Engineer: The target is Profilin-1, with this sequence: MAGWNAYIDNLMADGTCQDAAIVGYKDSPSVWAAVPGKTFVNITPAEVGVLVGKDRSSFYVNGLTLGGQKCSVIRDSLLQDGEFSMDLRTKSTGGAPTFNVTVTKTDKTLVLLMGKEGVHGGLINKKCYEMASHLRRSQY

The starting minibinder is: SEEEEILKQIPEKYQKKFRRFLEKAKKKGKDISMILSLMKGLAEGEDREKFAKNFRNIMSFFMSSLGFSEEEKEEILQ

In silico complex, binder last:
């Protein structure tokens, strides 16, 4: 799993994102690599279960958490062939800024990205989708 | 050296290509430590066979990240 940190460094390199992770979702879900000391490193098996679970409607009403960070679901195509992506926005209290998040799914992983303040969700989606496409072409 | 040990773990048909890549990346002043760490981790991991099968795709991806043009990538991977 040590080699997966290179993918995190790649995702973080252009300065548009504040957090990134690659998470295994099969069998015993676990974080394979993430930005240390941030949010996604704390993603739990239960949170992975919500992301890849068959219930695709409850989280629109209730939201979900990622590493304990509450998020609203904007659009879910995570299990949809040809898309395999989900767009979210962090929830905040007290007027703190919110951030755009994308989750994409490959054969073995979930790729998660969180943008910095003011970074457009379309950019985050594109970055995450392109990484997932690469991993799929490399049979991950 | 660490570079030589990693080279021995990649498919023989790609070893010269990887040397060319490393030399050109160093000339461009790029930090290659991330790529070497990735190659080592994947070559030693459970998916070693998939790494070898997909070596070209993985190389091409990281060459793009380091600013190599499509022409440069084709020259290196040819």
């Amino acid at each position: 799993m040590a080699g997966w940190n290179a993918y995190i460094d790649n995702l973080m390199a252009d300065g548009t994102c504040q957090d990134a992770a690659i998470v295994g979702y099969k069998d015993s879900p676990s974080v394979w690599a993430a930005v240390p000391g941030k949010t996604f490193v704390n993603i739990t098996p239960a949170e992975v279960g919500v992301l890849v679970g068959k219930d695709r409607s409850s989280f629109y009403v209730n939201g979900l958490t990622l590493g304990g960070q509450k998020c609203s679901v904007i659009r879910d195509s995570l299990l949809q062939d040809g898309e395999f992506s989900m767009d979210l926005r962090t929830k905040s209290t007290g007027g703190a800024p919110t951030f755009n998040v994308t989750v994409t799914k490959t054969d073995k992983t979930l790729v998660l990205l969180m943008g910095k303040e003011g970074v457009h969700g379309g950019l985050i989606n594109k970055k995450c989708y392109e990484m997932a496409s690469h991993l799929r072409r490399s049979q991950y | 050296s660490e570079e030589e040990e990693i080279l021995k773990q990649i498919p023989e048909k790609y070893q010269k290509k990887f040397r060319r890549f490393l030399e050109k990346a160093k000339k461009k002043g790029k930090d290659i430590s991330m790529i070497l760490s990735l190659m080592k981790g994947l070559a030693e991991g459970e998916d070693r066979e998939k790494f070898a099968k997909n070596f070209r795709n993985i190389m091409s991806f990281f060459m793009s990240s380091l600013g190599f043009s499509e022409e440069e990538k084709e020259e290196i991977l040819q």

Analyst: All structures and binding outcomes here are computed predictions, not measurements.

Engineer: The first step makes M34Q and L42I in the binder. Is it correct to say that this variant is predicted to outperform the start?

Analyst: Correct, and it becomes the running best. The start has no reliable placement on the target. Now Q34, on helix 3, rests against target D9 and N10, polar neighbours that may suit an amide better than methionine. I42, on the same helix, makes no lasting contact. The edits come together, so neither gets sole credit.

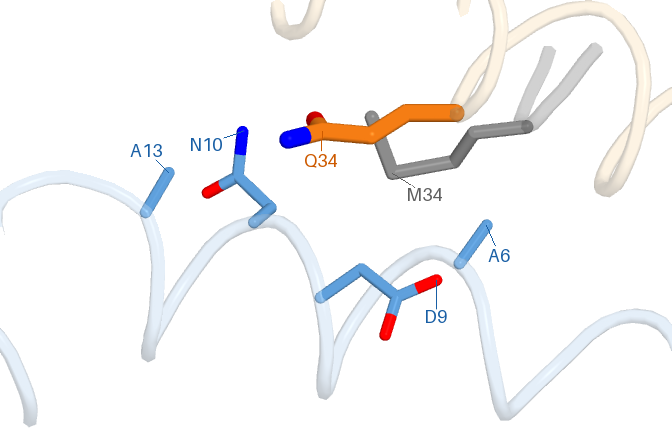
M34Q is shown with target A6, D9, N10 and A13, the old side chain in gray, the new in orange and the target's residues in blue. Each close-up shows one of several predicted models, with close polar atoms joined by dashes; only those that persist from model to model count as bonds in the text.

Engineer: Does S65Q leave predicted affinity intact?

Analyst: No, it drops sharply, so S65 stays. This helix 4 serine hydrogen-bonds to target N10, and with glutamine the binder has no convincing placement. The longer side chain may fit poorly in this particular design.

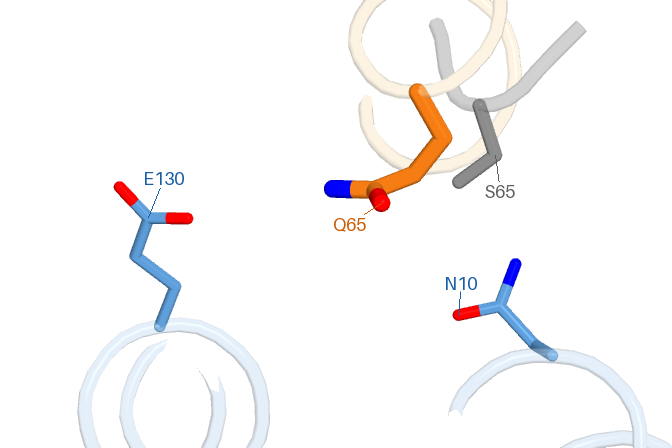
S65Q is shown with target N10 and E130.

Engineer: If L38K and K50P were made, would modelled binding suffer?

Analyst: Yes, and both are discarded. L38, on helix 3, lies against target G3 and A6. K50, on helix 4, leans on target Y140 and hydrogen-bonds to the Q139 backbone, despite the like charge of target K108 nearby. The variant's placement is uncertain. A charge on a nonpolar patch or a proline in a helix could each be responsible.

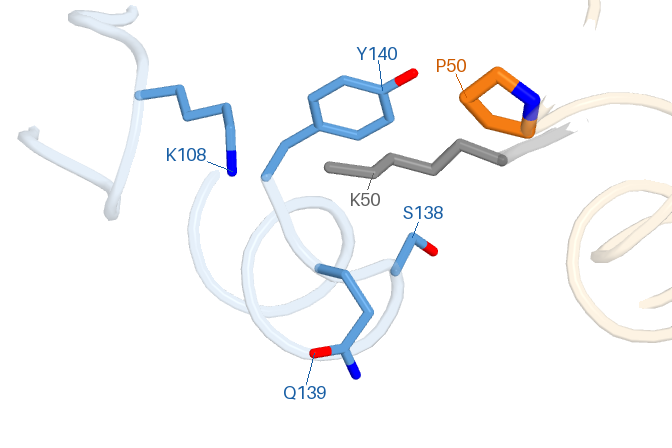
K50P, with the variant laid onto the earlier design's pose, is shown with target K108, S138, Q139 and Y140.

Engineer: True or false: D47I with F62V would favor predicted binding.

Analyst: False; the pair strongly disfavors it and is dropped. The binder's loop residue D47 hydrogen-bonds to target Y140, while F62, on helix 4, covers target A6, Y7 and N10. Isoleucine cannot make that bond and valine covers less, which may be why no dependable complex emerges.

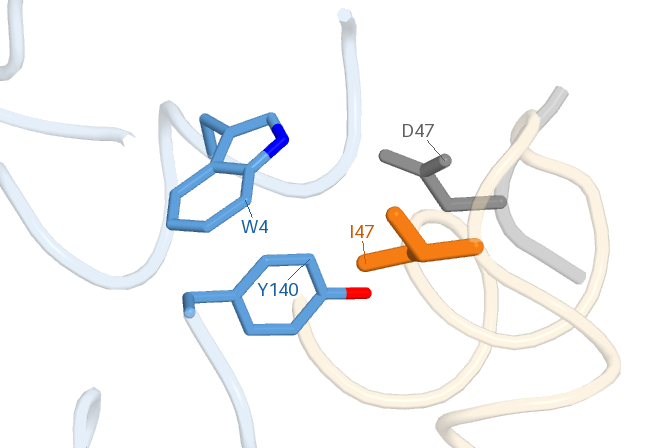
D47I is shown with target W4 and Y140.

Engineer: Is it correct that I6V, I58H and S65Q together are predicted to beat the running best?

Analyst: Correct, and all three carry forward. On helix 4, I58 only grazes target Y7, H134 and S138, whereas H58 sits against H134 and hydrogen-bonds to it. Q65 keeps serine's bond to target N10, and position 6, on helix 1, stays off the interface. Contacts also shift elsewhere: binder Q34 trades target D9 for A13, L38 trades target G3 for N10, and I42 gains target Y7 as F61 loses it.

H58 is a plausible contributor, though this step doesn't isolate it. Since S65Q alone does badly, its effect seems to depend on the surrounding sequence.

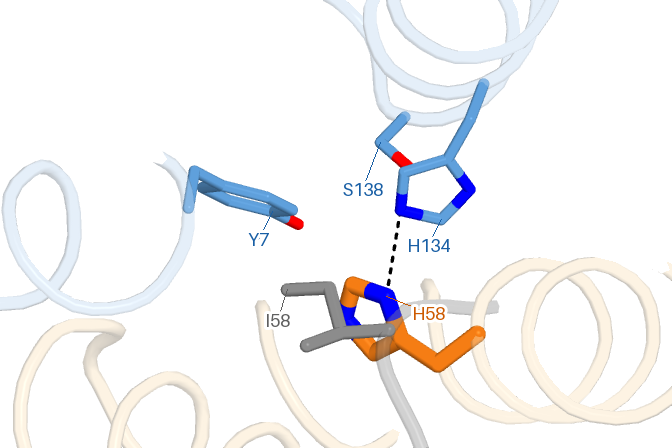
I58H is shown with target Y7, H134 and S138.

Engineer: Do F61Y and Q65H leave computed affinity intact?

Analyst: No, it falls steeply, and neither is kept. Binder F61 nestles against target M131 and H134, and Q65 bonds to target N10. The variant has no trustworthy placement. Tyrosine's hydroxyl may be awkward to bury, or histidine may miss the bond that glutamine reaches.

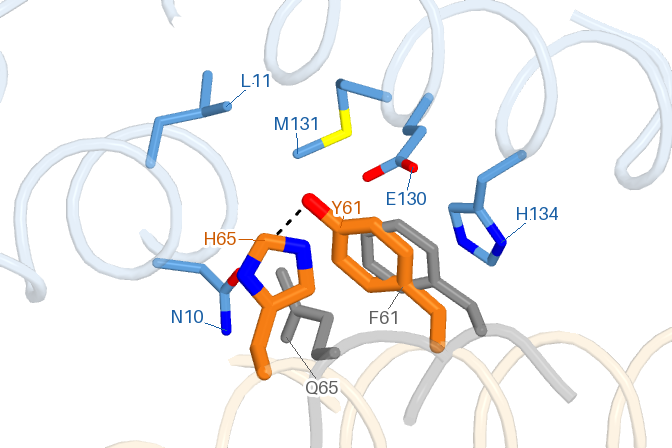
F61Y and Q65H are shown with target N10, L11, E130, M131 and H134.

Engineer: Would predicted binding suffer with I35S?

Analyst: No, it improves, and S35 joins the running best. Neither side chain at this helix 3 position holds a contact with the target, and binder Q34 stops resting on target N10. The contacts don't explain the gain.

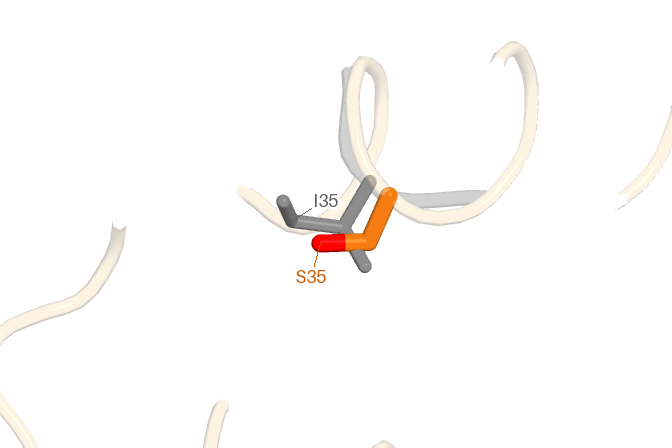
I35S is shown, with no target residue close enough to draw.

Engineer: True or false: Q9L would favor modelled binding.

Analyst: False; it is about the same, so Q9 stays. This helix 1 position has no steady contact with the target as either glutamine or leucine.

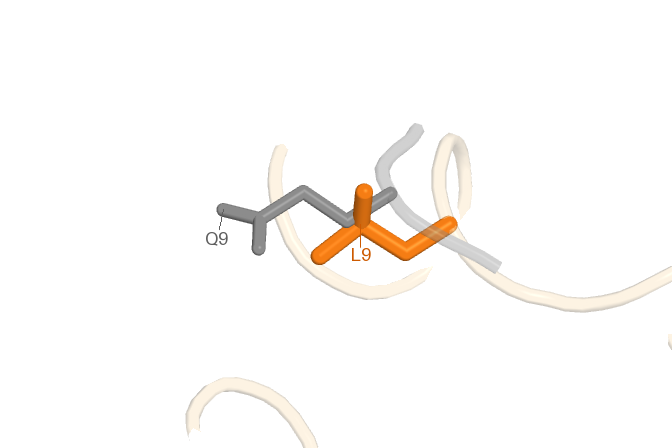
Q9L is shown, with no target residue near enough to draw.

Engineer: Is it correct that E44F is expected to outperform the running best?

Analyst: Incorrect; it is predicted to do far worse and is discarded. E44, on helix 3, just brushes target A2, and phenylalanine makes no lasting contact. So small a contact hardly explains the loss. Replacing a charge with a bulky ring might disturb the binder itself.

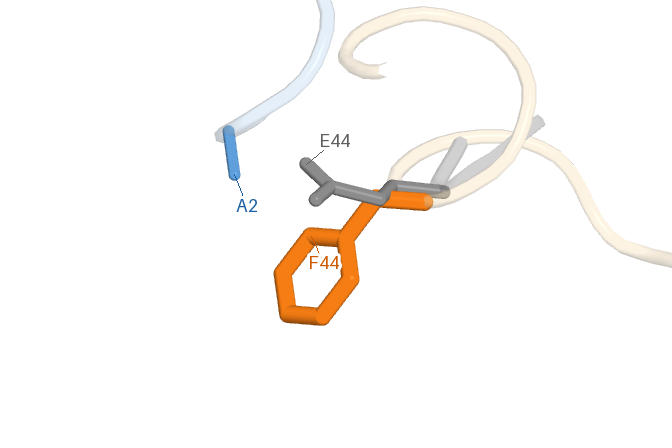
E44F is shown with target A2.

Engineer: Does F62I leave predicted affinity unchanged?

Analyst: No, it increases, and I62 is kept. Although F62 touches the target in an earlier design, it has no steady contact in the running best, and neither does isoleucine. Packing within the binder might matter, but the contacts give no reason.

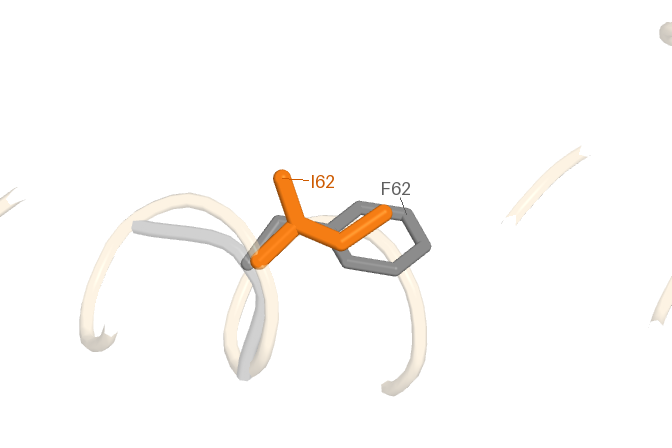
F62I is shown, with no target residue close enough to draw.

Engineer: If L38Y, E46G and F61T were made, would computed binding suffer?

Analyst: Yes, severely, so the running best stands. Binder L38 lies across target A6, Y7 and N10, loop residue E46 rests on and hydrogen-bonds to target Y140, and F61 covers target M131 and H134. The variant cannot be placed reliably. Tyrosine may crowd the first site, glycine removes the side chain at the second, and threonine offers less surface at the third. Their shares can't be separated.

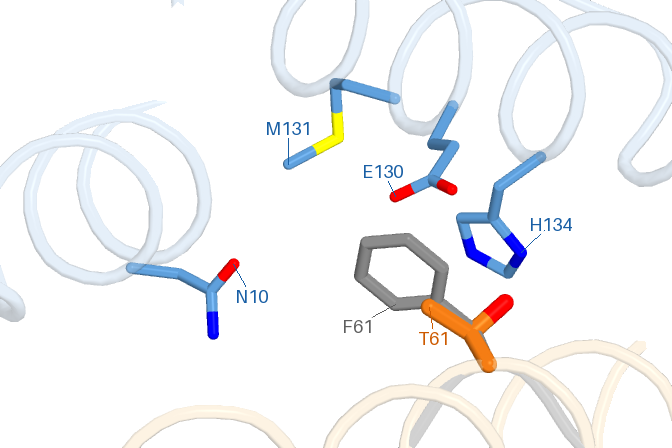
F61T, with the variant laid onto the earlier design's pose, is shown with target N10, E130, M131 and H134.

Engineer: True or false: Q9L with A52P would favor predicted binding.

Analyst: True, and both carry forward. Neither position holds a target contact before or after, so the interface doesn't explain it. Q9L's neutral result points toward A52P, on helix 4, but that result predates F62I, and the two edits could act jointly.

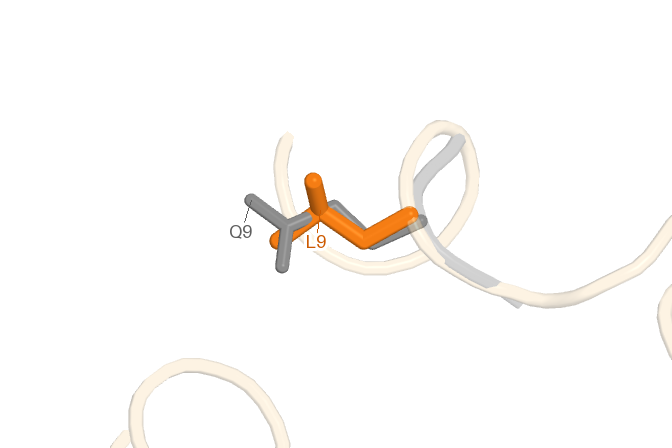
Q9L is shown, with no target residue near enough to draw.

Engineer: Is it correct that E46D, N54H and N57S are predicted to outperform the running best?

Analyst: Incorrect; they fall far short and are dropped. The shorter D46 loses target Y140 and only grazes target M1, although binder D47 picks up a bond to Y140. On helix 4, H54 keeps asparagine's bond to the target's S138 backbone and adds contact with Q139. Binder N57 rests on target R137 and bonds to its backbone, whereas S57 bonds to target H134 and S138. The new bonds apparently don't make up for what is lost.

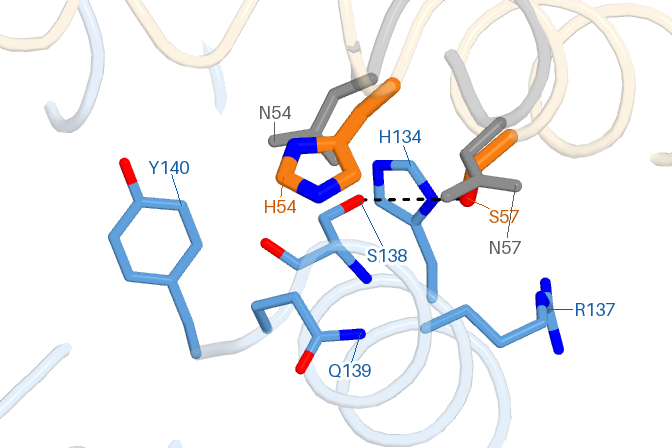
N54H and N57S are shown with target H134, R137, S138, Q139 and Y140.

Engineer: Does L38Q leave modelled affinity intact?

Analyst: No, it drops heavily, and L38 stays. Without leucine against target A6, Y7 and N10, the binder has no convincing placement. This step isolates the position, and suggests that the target's methyl group and aromatic ring favor a nonpolar partner. The variants carrying lysine or the larger tyrosine here fit that reading.

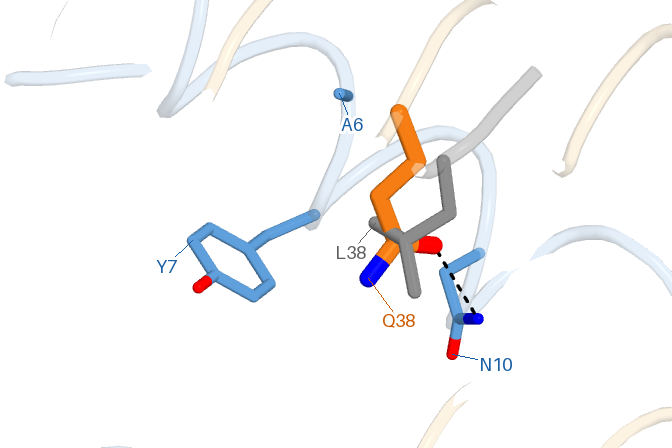
L38Q is shown with target A6, Y7 and N10.

Engineer: Would predicted binding suffer with I42D and E46Q?

Analyst: Yes, and neither is kept. D42 retains isoleucine's contact with target Y7 and adds a hydrogen bond. Q46 touches target G3, W4 and Y140 and bonds to the W4 backbone, while its bond to Y140 now involves backbone. Binder D47 also engages Y140. The cost of partly burying aspartate, or of losing glutamate's bond, may outweigh these added contacts.

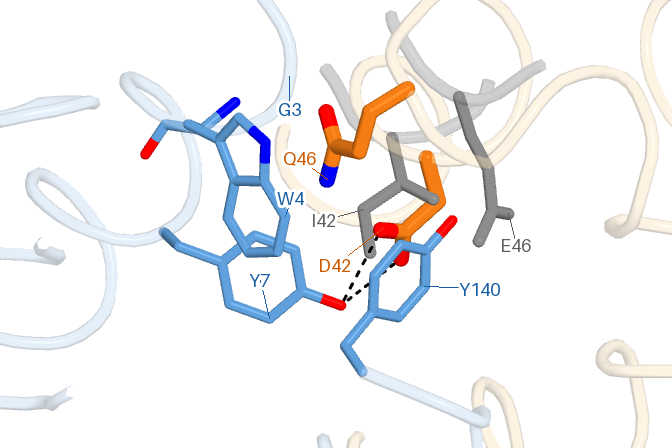
E46Q and I42D are shown with target G3, W4, Y7 and Y140.

Engineer: True or false: G41S with E46L would favor computed binding.

Analyst: False; the pair strongly disfavors it and is discarded. G41, on helix 3, skims target A2, G3 and A6, while serine brushes only A6. L46 settles against target G3, W4 and Y7 but gives up Y140, and binder N57 no longer rests on target R137. Losing the Y140 bond is a plausible cause, though serine may also crowd a close approach.

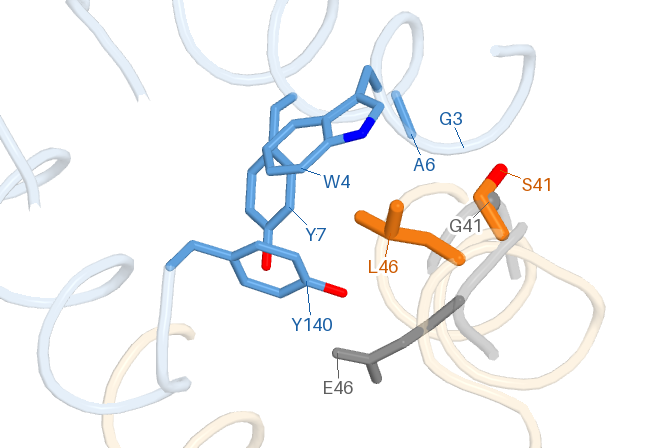
E46L and G41S are shown with target G3, W4, A6, Y7 and Y140.

Engineer: Which design is best overall?

Analyst: The one carrying I6V, Q9L, M34Q, I35S, L42I, A52P, I58H, F62I and S65Q. It is predicted to bind far better than the start, with a confidently modelled interface. Its sequence is: SEEEEVLKLIPEKYQKKFRRFLEKAKKKGKDISQSLSLMKGIAEGEDREKFPKNFRNHMSFIMSQLGFSEEEKEEILQ

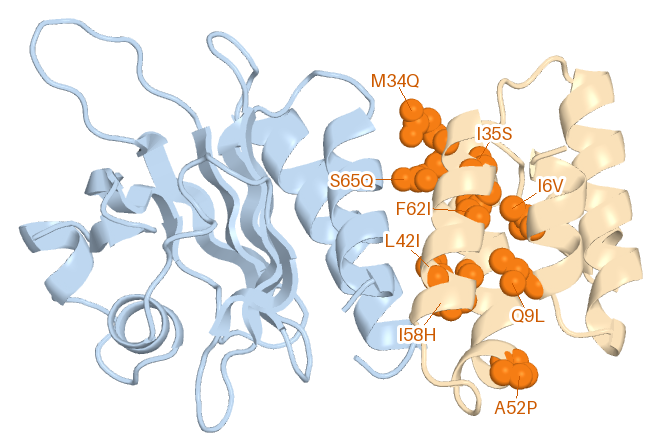
The whole final complex is shown with the target in pale blue, the binder in pale orange and the side chains that differ from the start as orange spheres.

Engineer: What does this target want from a binder?

Analyst: The predictions favor nonpolar side chains on binder helix 3 against the target's first helix: L38 across A6, Y7 and N10, and I42 on Y7. Binder Q34 flanks them on target A13. In the binder's loop, they favor a glutamate at 46 that reaches target Y140, although every replacement there comes with other edits.

Along helix 4, the favored design has K50 against target Y140, the amides of N54 and N57 bonding to the backbones of target S138 and R137, and H58 bonding to target H134. F61 supplies a nonpolar ring against target M131 and H134, and Q65 bonds to target N10, a choice that depends on context.

The clearest things to avoid are a polar replacement for L38 and phenylalanine at 44. Combined edits also caution against replacing E46 or F61, putting a charge at 42, or enlarging G41. Extra hydrogen bonds don't guarantee better predicted binding, and positions off the interface, such as 35 and 62, can still improve it.